# Substitutions in an antibody against a Blastocystis ubiquitin-like protein

One loop glutamate stands out on the target, a ubiquitin-like protein from Blastocystis, because several antibody residues converge on it. All structures and binding outcomes here are computed, and none comes from an experiment.

Target sequence: MDFVAKKETGEAKPEGEDTIVIRVCDSEGNNVHFRVKSNTKMKKVFKNYSSKMGRDQSYFRFMYDGRCIGQDDTPESLGMEDGDHIDCELEQVGGF

Starting antibody Fv: VH: EVQLQQSGPELVKPGASVKMSCKASGYISTKNGMHWVKQKPGQGLEWIGYIFPKTGVTKYNEKFKGKATLTSDKSSSTAYMELSSLASEDSAVYYCARRYSDDDFLYWGQGTLVTVSA VL: NIMMTQSPSSLAVSAGEKVTMSCKSSQSLTSGNNEYIDLAWYQQKPGQSPKLLIYWASNRASGVPDRFTGSGSGTDFTLTISSVQAEDLAVYYCHQSYRGHTFGGGTKLEIK

With each chain numbered sequentially, that glutamate is target E81, surrounded by heavy-chain N32, G33, H35, F52 and R99. The light chain meets target R23, H85 and D87. Each step is compared with the reference, the best design so far, initially the starting antibody.

## Light-chain G32L, N33H and Y36E

What do these three CDR-L1 substitutions achieve? Predicted binding is about the same, so the reference stays. Y36 lay against target R23 and H33. In a shifted pose, E36 forms a salt bridge with R23 and hydrogen bonds to target N31 and H33. L32 has no steady partner, and light-chain H33 only grazes the target. Extra polar contacts need not bring a net gain.

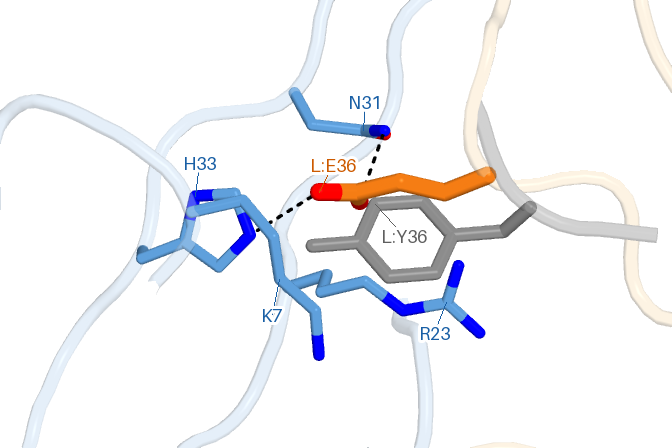
Light-chain Y36E with target K7, R23, N31 and H33; close-ups show old side chains in gray, new in orange and target residues in blue. Throughout, dashed lines are the polar contacts of just the one model drawn; the text counts only contacts that most of the models share.

## Heavy-chain K59Y and light-chain D38E

How does this pair fare? The calculation strongly disfavors it and finds no reliable pose. K59 in CDR-H2 made a salt bridge with target D65, and D38 in CDR-L1 made one with target R23. Tyrosine removes a charge while glutamate moves one outward, and either could be responsible.

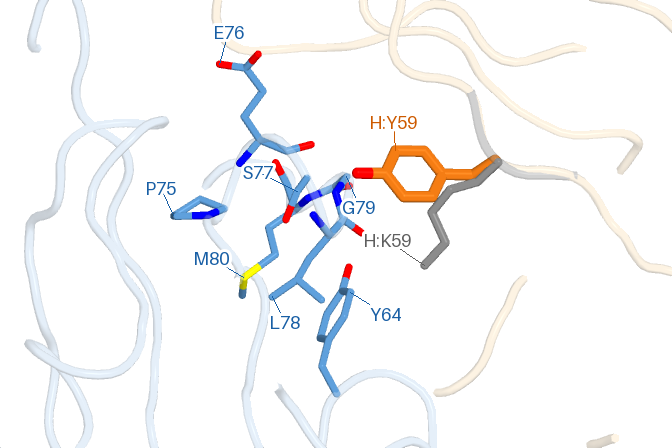
Heavy-chain K59Y, laid onto the earlier pose, with target Y64, E76 and L78.

## Light-chain Y98H and G100H

What about two histidines in CDR-L3? Predicted binding barely moves, and the reference stands. H98 keeps tyrosine's packing on target H85 but loses its hydrogen bond to target D87. H100 rests on target D65, which glycine only brushed, so losses and gains may cancel.

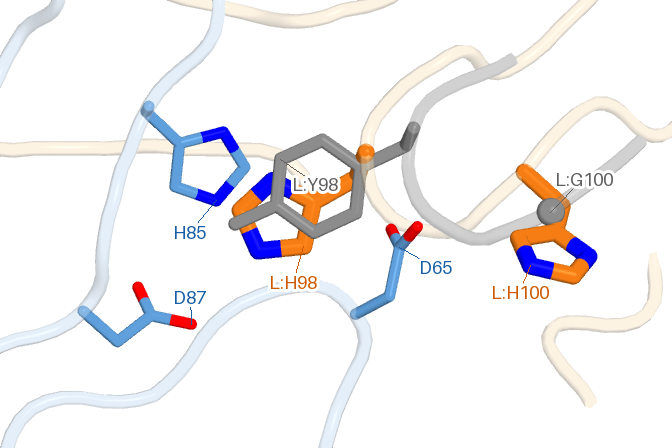
Light-chain Y98H and G100H with target D65, H85 and D87.

## Heavy-chain K31I and T55I

And two isoleucines? They are predicted to impair binding severely, leaving the pose uncertain. K31 in CDR-H1 hydrogen-bonded to the backbone of target G16, T19 and D82, while T55 in CDR-H2 touched target E76. Isoleucine's side chain cannot donate hydrogen bonds, which may matter in such polar surroundings.

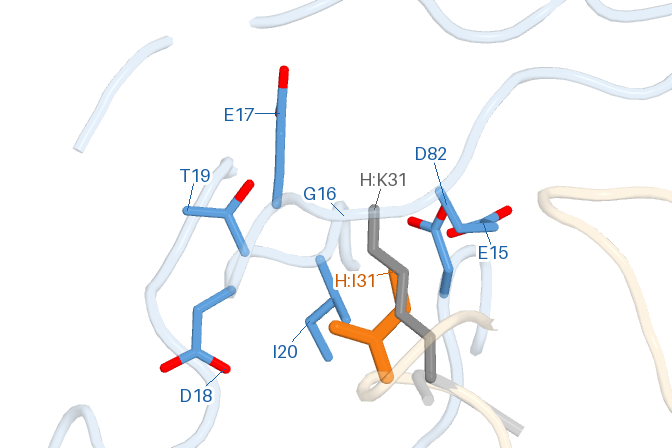
Heavy-chain K31I with target G16, E17, T19, I20 and D82.

## Heavy-chain S29A, light-chain Y98L and R99T

Where does this trio lead? Predicted binding is far weaker, with no dependable pose. S29 had no steady contact, but Y98 hydrogen-bonded to target D87 and light-chain R99 formed a salt bridge with it. Removing both partners of that carboxylate is a plausible cause.

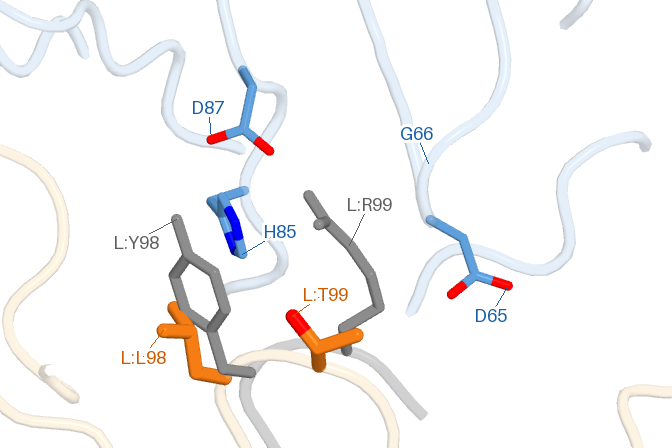
Light-chain Y98L and R99T with target D65, G66, H85 and D87.

## Heavy-chain T30A and F52Y

What happens when CDR-H1 loses a hydroxyl and CDR-H2 gains one? The calculation disfavors the pair. Position 30 only skims the target either way. F52 packed on target G79 and E81, whereas Y52 has no steady contact in the shifted pose, suggesting the hydroxyl fits poorly.

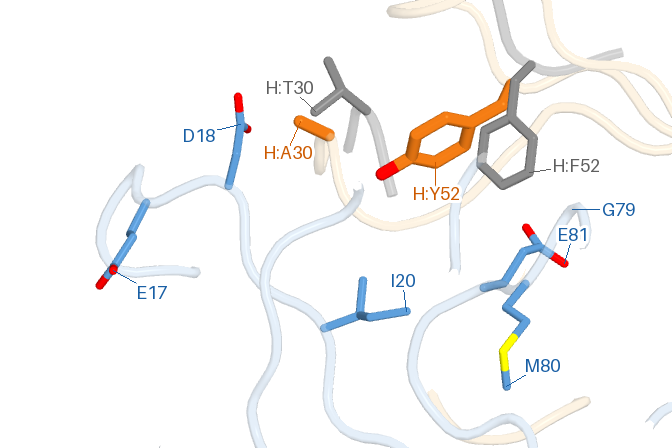
Heavy-chain F52Y and T30A with target E17, D18, G79 and E81.

## Heavy-chain R99K and light-chain Y98T

Can lysine and threonine stand in here? Predicted binding is weaker, and the pose is unresolved. Heavy-chain R99 in CDR-H3 bridged target E81 and D84, a span that arginine's broad charged group may manage better than lysine. Threonine also removes the ring beside target H85, so the blame cannot be assigned.

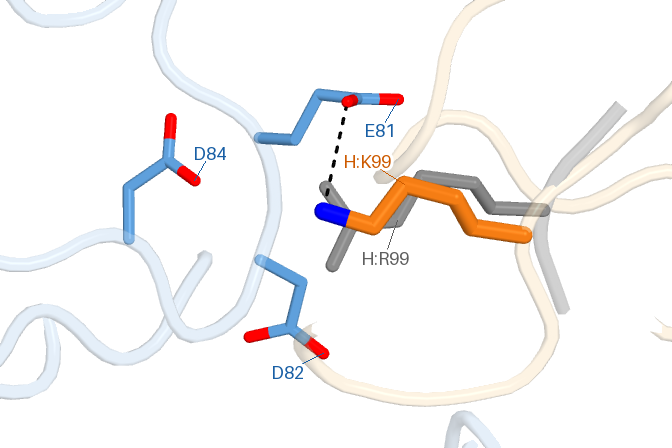
Heavy-chain R99K with target E81, D82 and D84.

## Light-chain N33H and D38R

What follows from a histidine and a charge reversal in CDR-L1? The pair is predicted to improve binding and becomes the reference. The pose shifts, and light-chain H33 makes a backbone hydrogen bond with target G29, which asparagine barely reached. R38 gives up the salt bridge to target R23, now an unfavorable like-charged neighbor, but bonds to the backbone of target G83. Heavy-chain contacts with target E17 and D82 also appear, so the gain may be spread out.

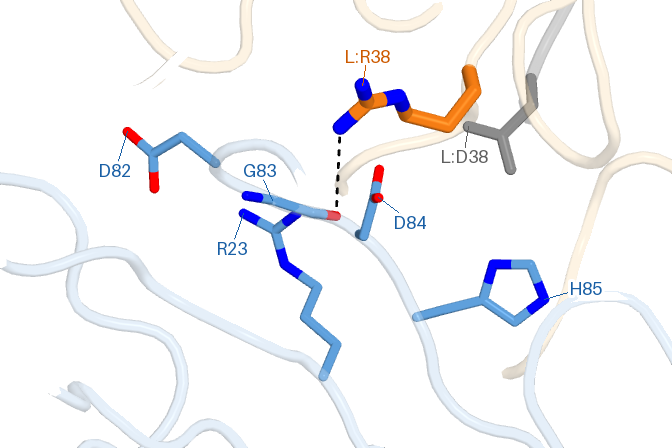
Light-chain D38R with target R23, G83, D84 and H85.

## Light-chain S31L, Y36F and R38D

And if aspartate returns alongside two hydrophobic residues? Predicted binding is stronger, and all three carry forward. S31 touched target C25; in a shifted pose, L31 spreads over target D26, S27, D87 and E89. F36 loses tyrosine's hydrogen bond to the target K6 backbone but still packs on target R23. D38 restores the salt bridge to R23 and bonds to target H85. Broader packing and matched charges probably both help.

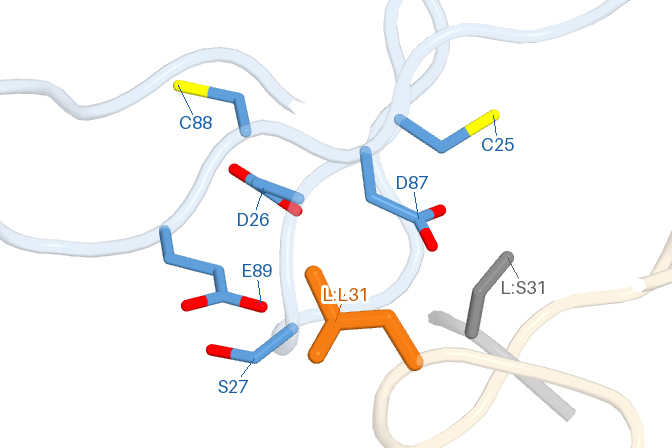
Light-chain S31L, with the old binder laid onto the new pose, beside target D26, S27, D87 and E89.

## Heavy-chain Y27S and Y50L, light-chain G32F

How does exchanging two rings for one elsewhere work out? The calculation disfavors it heavily. S27 loses tyrosine's contacts with target K13 and E17, and L50 touches target E81 but drops the hydrogen bond to the target G79 backbone. F32 gains packing on target D26 and S27 just as light-chain L31 loses it, so the new ring seems partly to displace its neighbor.

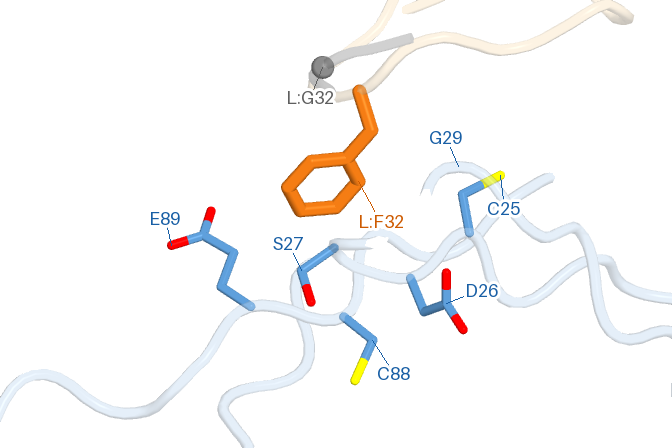
Light-chain G32F with target D26, S27, C88 and E89.

## Heavy-chain G33F, Y100F and S101N

What do these changes in CDR-H1 and CDR-H3 bring? Predicted binding falls sharply, and no convincing pose emerges. Y100 and S101 had only glancing contacts, but the G33 backbone hydrogen-bonded to target E81. A bulky ring there may block that close approach.

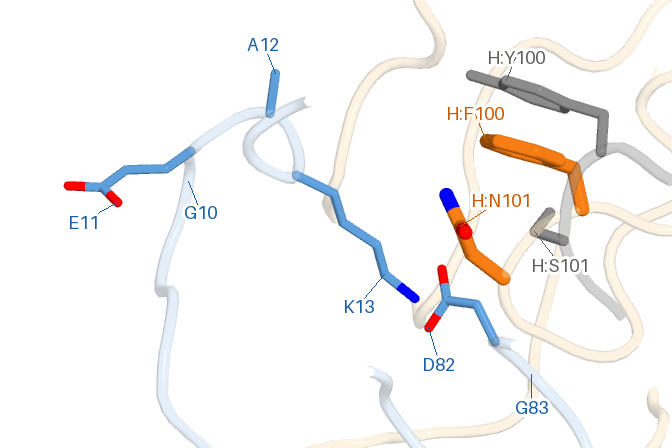
Heavy-chain S101N and Y100F with target G10, E11, D82 and G83.

## Heavy-chain Y100E, light-chain N59R and Y98A

What about two new charges and an alanine? They are predicted to impair binding greatly, with no trustworthy pose. N59 in CDR-L2 had no steady contact. E100 might be repelled by target E11, which tyrosine grazed, and A98 cannot supply tyrosine's contacts with target H85 and D87.

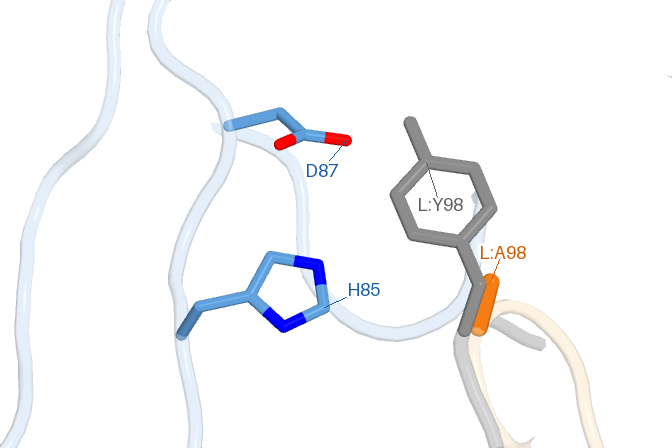
Light-chain Y98A, laid onto the earlier pose, with target H85 and D87.

## Heavy-chain Y100L, light-chain Y55I and Y98L

Can aliphatic side chains replace three tyrosines? Predicted binding is weaker. Heavy-chain position 100 and light-chain framework position 55 contribute little contact before or after. L98 still packs on target H85 but loses target D87, and light-chain L31 slips off target D26, S27 and D87. Hydrophobic bulk alone appears insufficient.

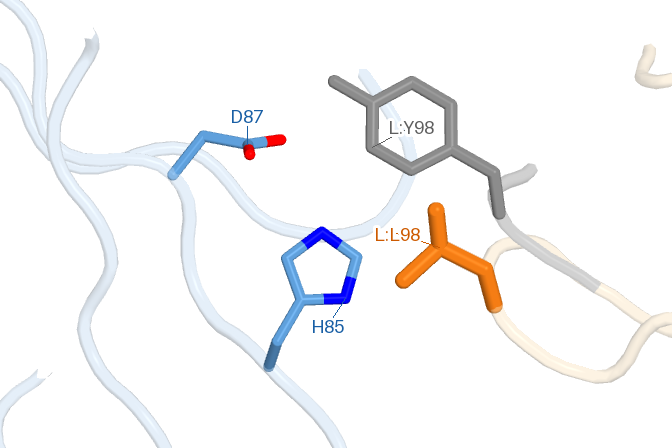
Light-chain Y98L with target H85 and D87.

## Heavy-chain Y50N and S101D, light-chain L31F

How is this combination judged? It is strongly disfavored by the calculation. F31 covers more than leucine did, adding target C25 and C88. However, N50 loses the bond to the target G79 backbone, D101 puts negative charge beside target D82, and CDR-H1 loses contacts with target E17. These costs may outweigh the extra packing.

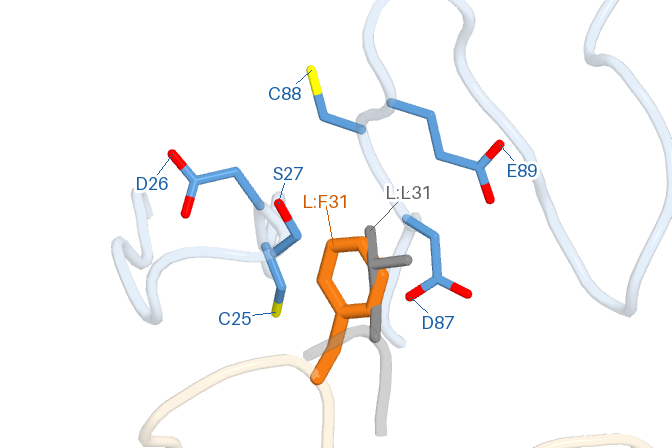
Light-chain L31F with target C25, D26, S27, D87, C88 and E89.

## Heavy-chain L106Y and light-chain H33N

What if asparagine returns while CDR-H3 gains a tyrosine? Predicted binding is much weaker. Neither residue at heavy-chain position 106 steadily touches the target. N33 lacks histidine's backbone bond to target G29, and light-chain L31 loses packing as the pose shifts. Histidine may influence how CDR-L1 sits.

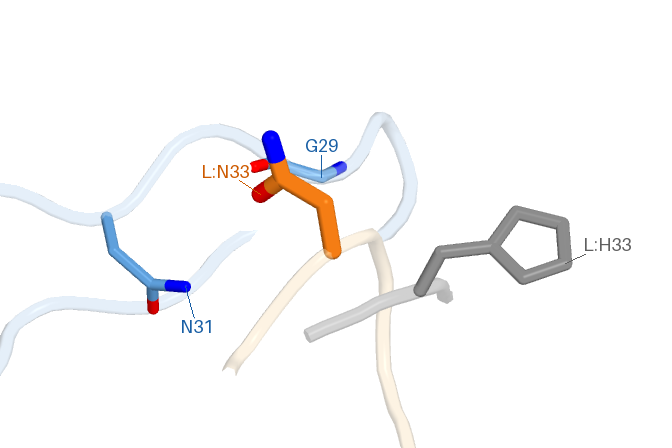
Light-chain H33N, with the old binder laid onto the new pose, beside target G29 and N31.

## Heavy-chain T55H, light-chain F36H and Y98N

How do three polar replacements fare? The calculation disfavors them strongly and cannot settle on a pose. T55 only brushed target E76, but F36 packed on target R23 and N31, and Y98 on target H85 and D87. Smaller side chains may leave both patches poorly covered.

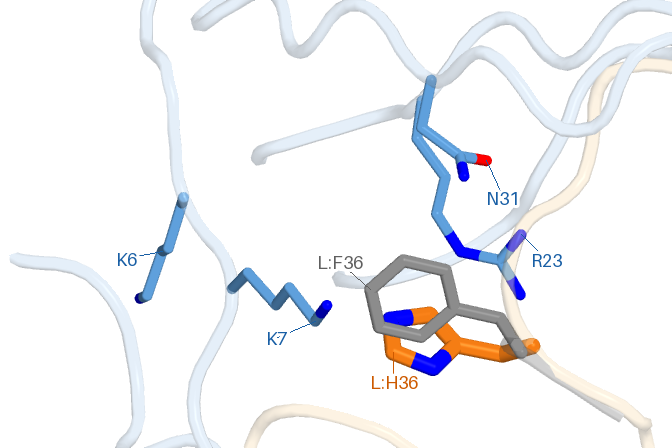
Light-chain F36H, laid onto the earlier pose, with target K7, R23 and N31.

## Heavy-chain G33Y and light-chain Y55N

What comes of adding one tyrosine and removing another? Binding is predicted to suffer badly, and the pose is in doubt. Y55 had no steady contact, while G33 bonded to target E81. As with phenylalanine, crowding at heavy-chain position 33 is likely, though neither ring is tested alone.

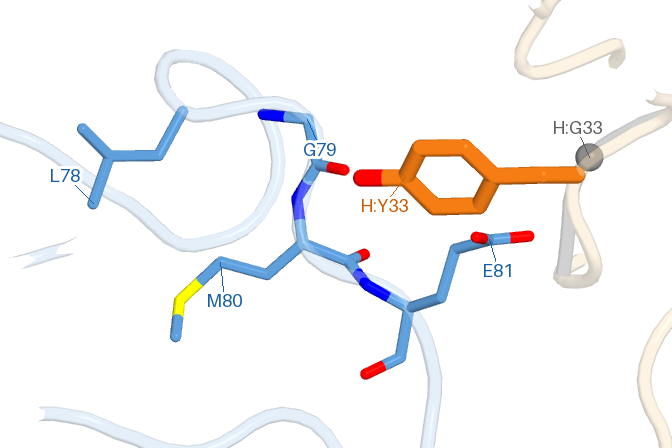
Heavy-chain G33Y, laid onto the earlier pose, with target G79, M80 and E81.

## Heavy-chain D102E and L106Y, light-chain S97R

What do these substitutions in CDR-H3 and CDR-L3 do? They are predicted to improve binding and become the reference. D102 barely reached target D82 and G83. The longer E102 packs on both and on target V21, and forms a salt bridge with target R23, despite the like charge of D82. R97 pairs with target D84, where serine had no steady contact. Y106 still has none. The new charge pairs plausibly outweigh some lost CDR-L1 contacts, including the bond to target G29.

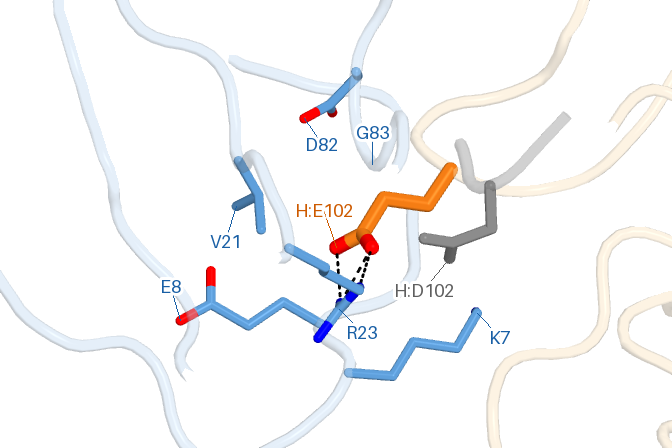
Heavy-chain D102E, with the old binder laid onto the new pose, beside target V21, R23, D82 and G83.

## What this target wants from a binder

That last design is the best overall, with a confidently modelled interface and predicted binding far stronger than at the start. It carries heavy-chain D102E and L106Y and light-chain S31L, N33H, Y36F and S97R.

Final antibody Fv: VH: EVQLQQSGPELVKPGASVKMSCKASGYISTKNGMHWVKQKPGQGLEWIGYIFPKTGVTKYNEKFKGKATLTSDKSSSTAYMELSSLASEDSAVYYCARRYSEDDFYYWGQGTLVTVSA VL: NIMMTQSPSSLAVSAGEKVTMSCKSSQSLTLGHNEFIDLAWYQQKPGQSPKLLIYWASNRASGVPDRFTGSGSGTDFTLTISSVQAEDLAVYYCHQRYRGHTFGGGTKLEIK

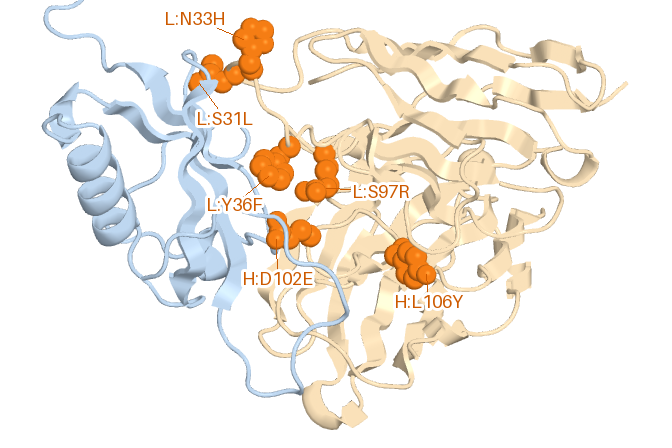
The final complex, with the target pale blue, the binder pale orange and side chains that differ from the start as orange spheres.

The predictions favor a close fit around target E81: glycine at heavy-chain 33, hydrogen bonding from H35, packing from F52, and arginine at 99 reaching both E81 and D84. Nearby, heavy-chain Y50 bonds to the target G79 backbone, while Y27 and K31 hold the loop around target E17.

They also favor complementary charges with enough reach. Heavy-chain K59 meets target D65, light-chain R97 meets target D84, light-chain R99 meets target D87, and heavy-chain E102 meets target R23. On the light chain, the preferred set includes leucine at 31 and phenylalanine at 36 for packing, histidine at 33, and aspartate at 38 and tyrosine at 98 for hydrogen bonds to target H85 and D87.

The predictions argue against rings at heavy-chain 33, removing either heavy-chain tyrosine at 27 or 50, stripping partners from target carboxylates, and nonaromatic residues at light-chain 98. Because every step combines substitutions, each single-position preference remains an inference.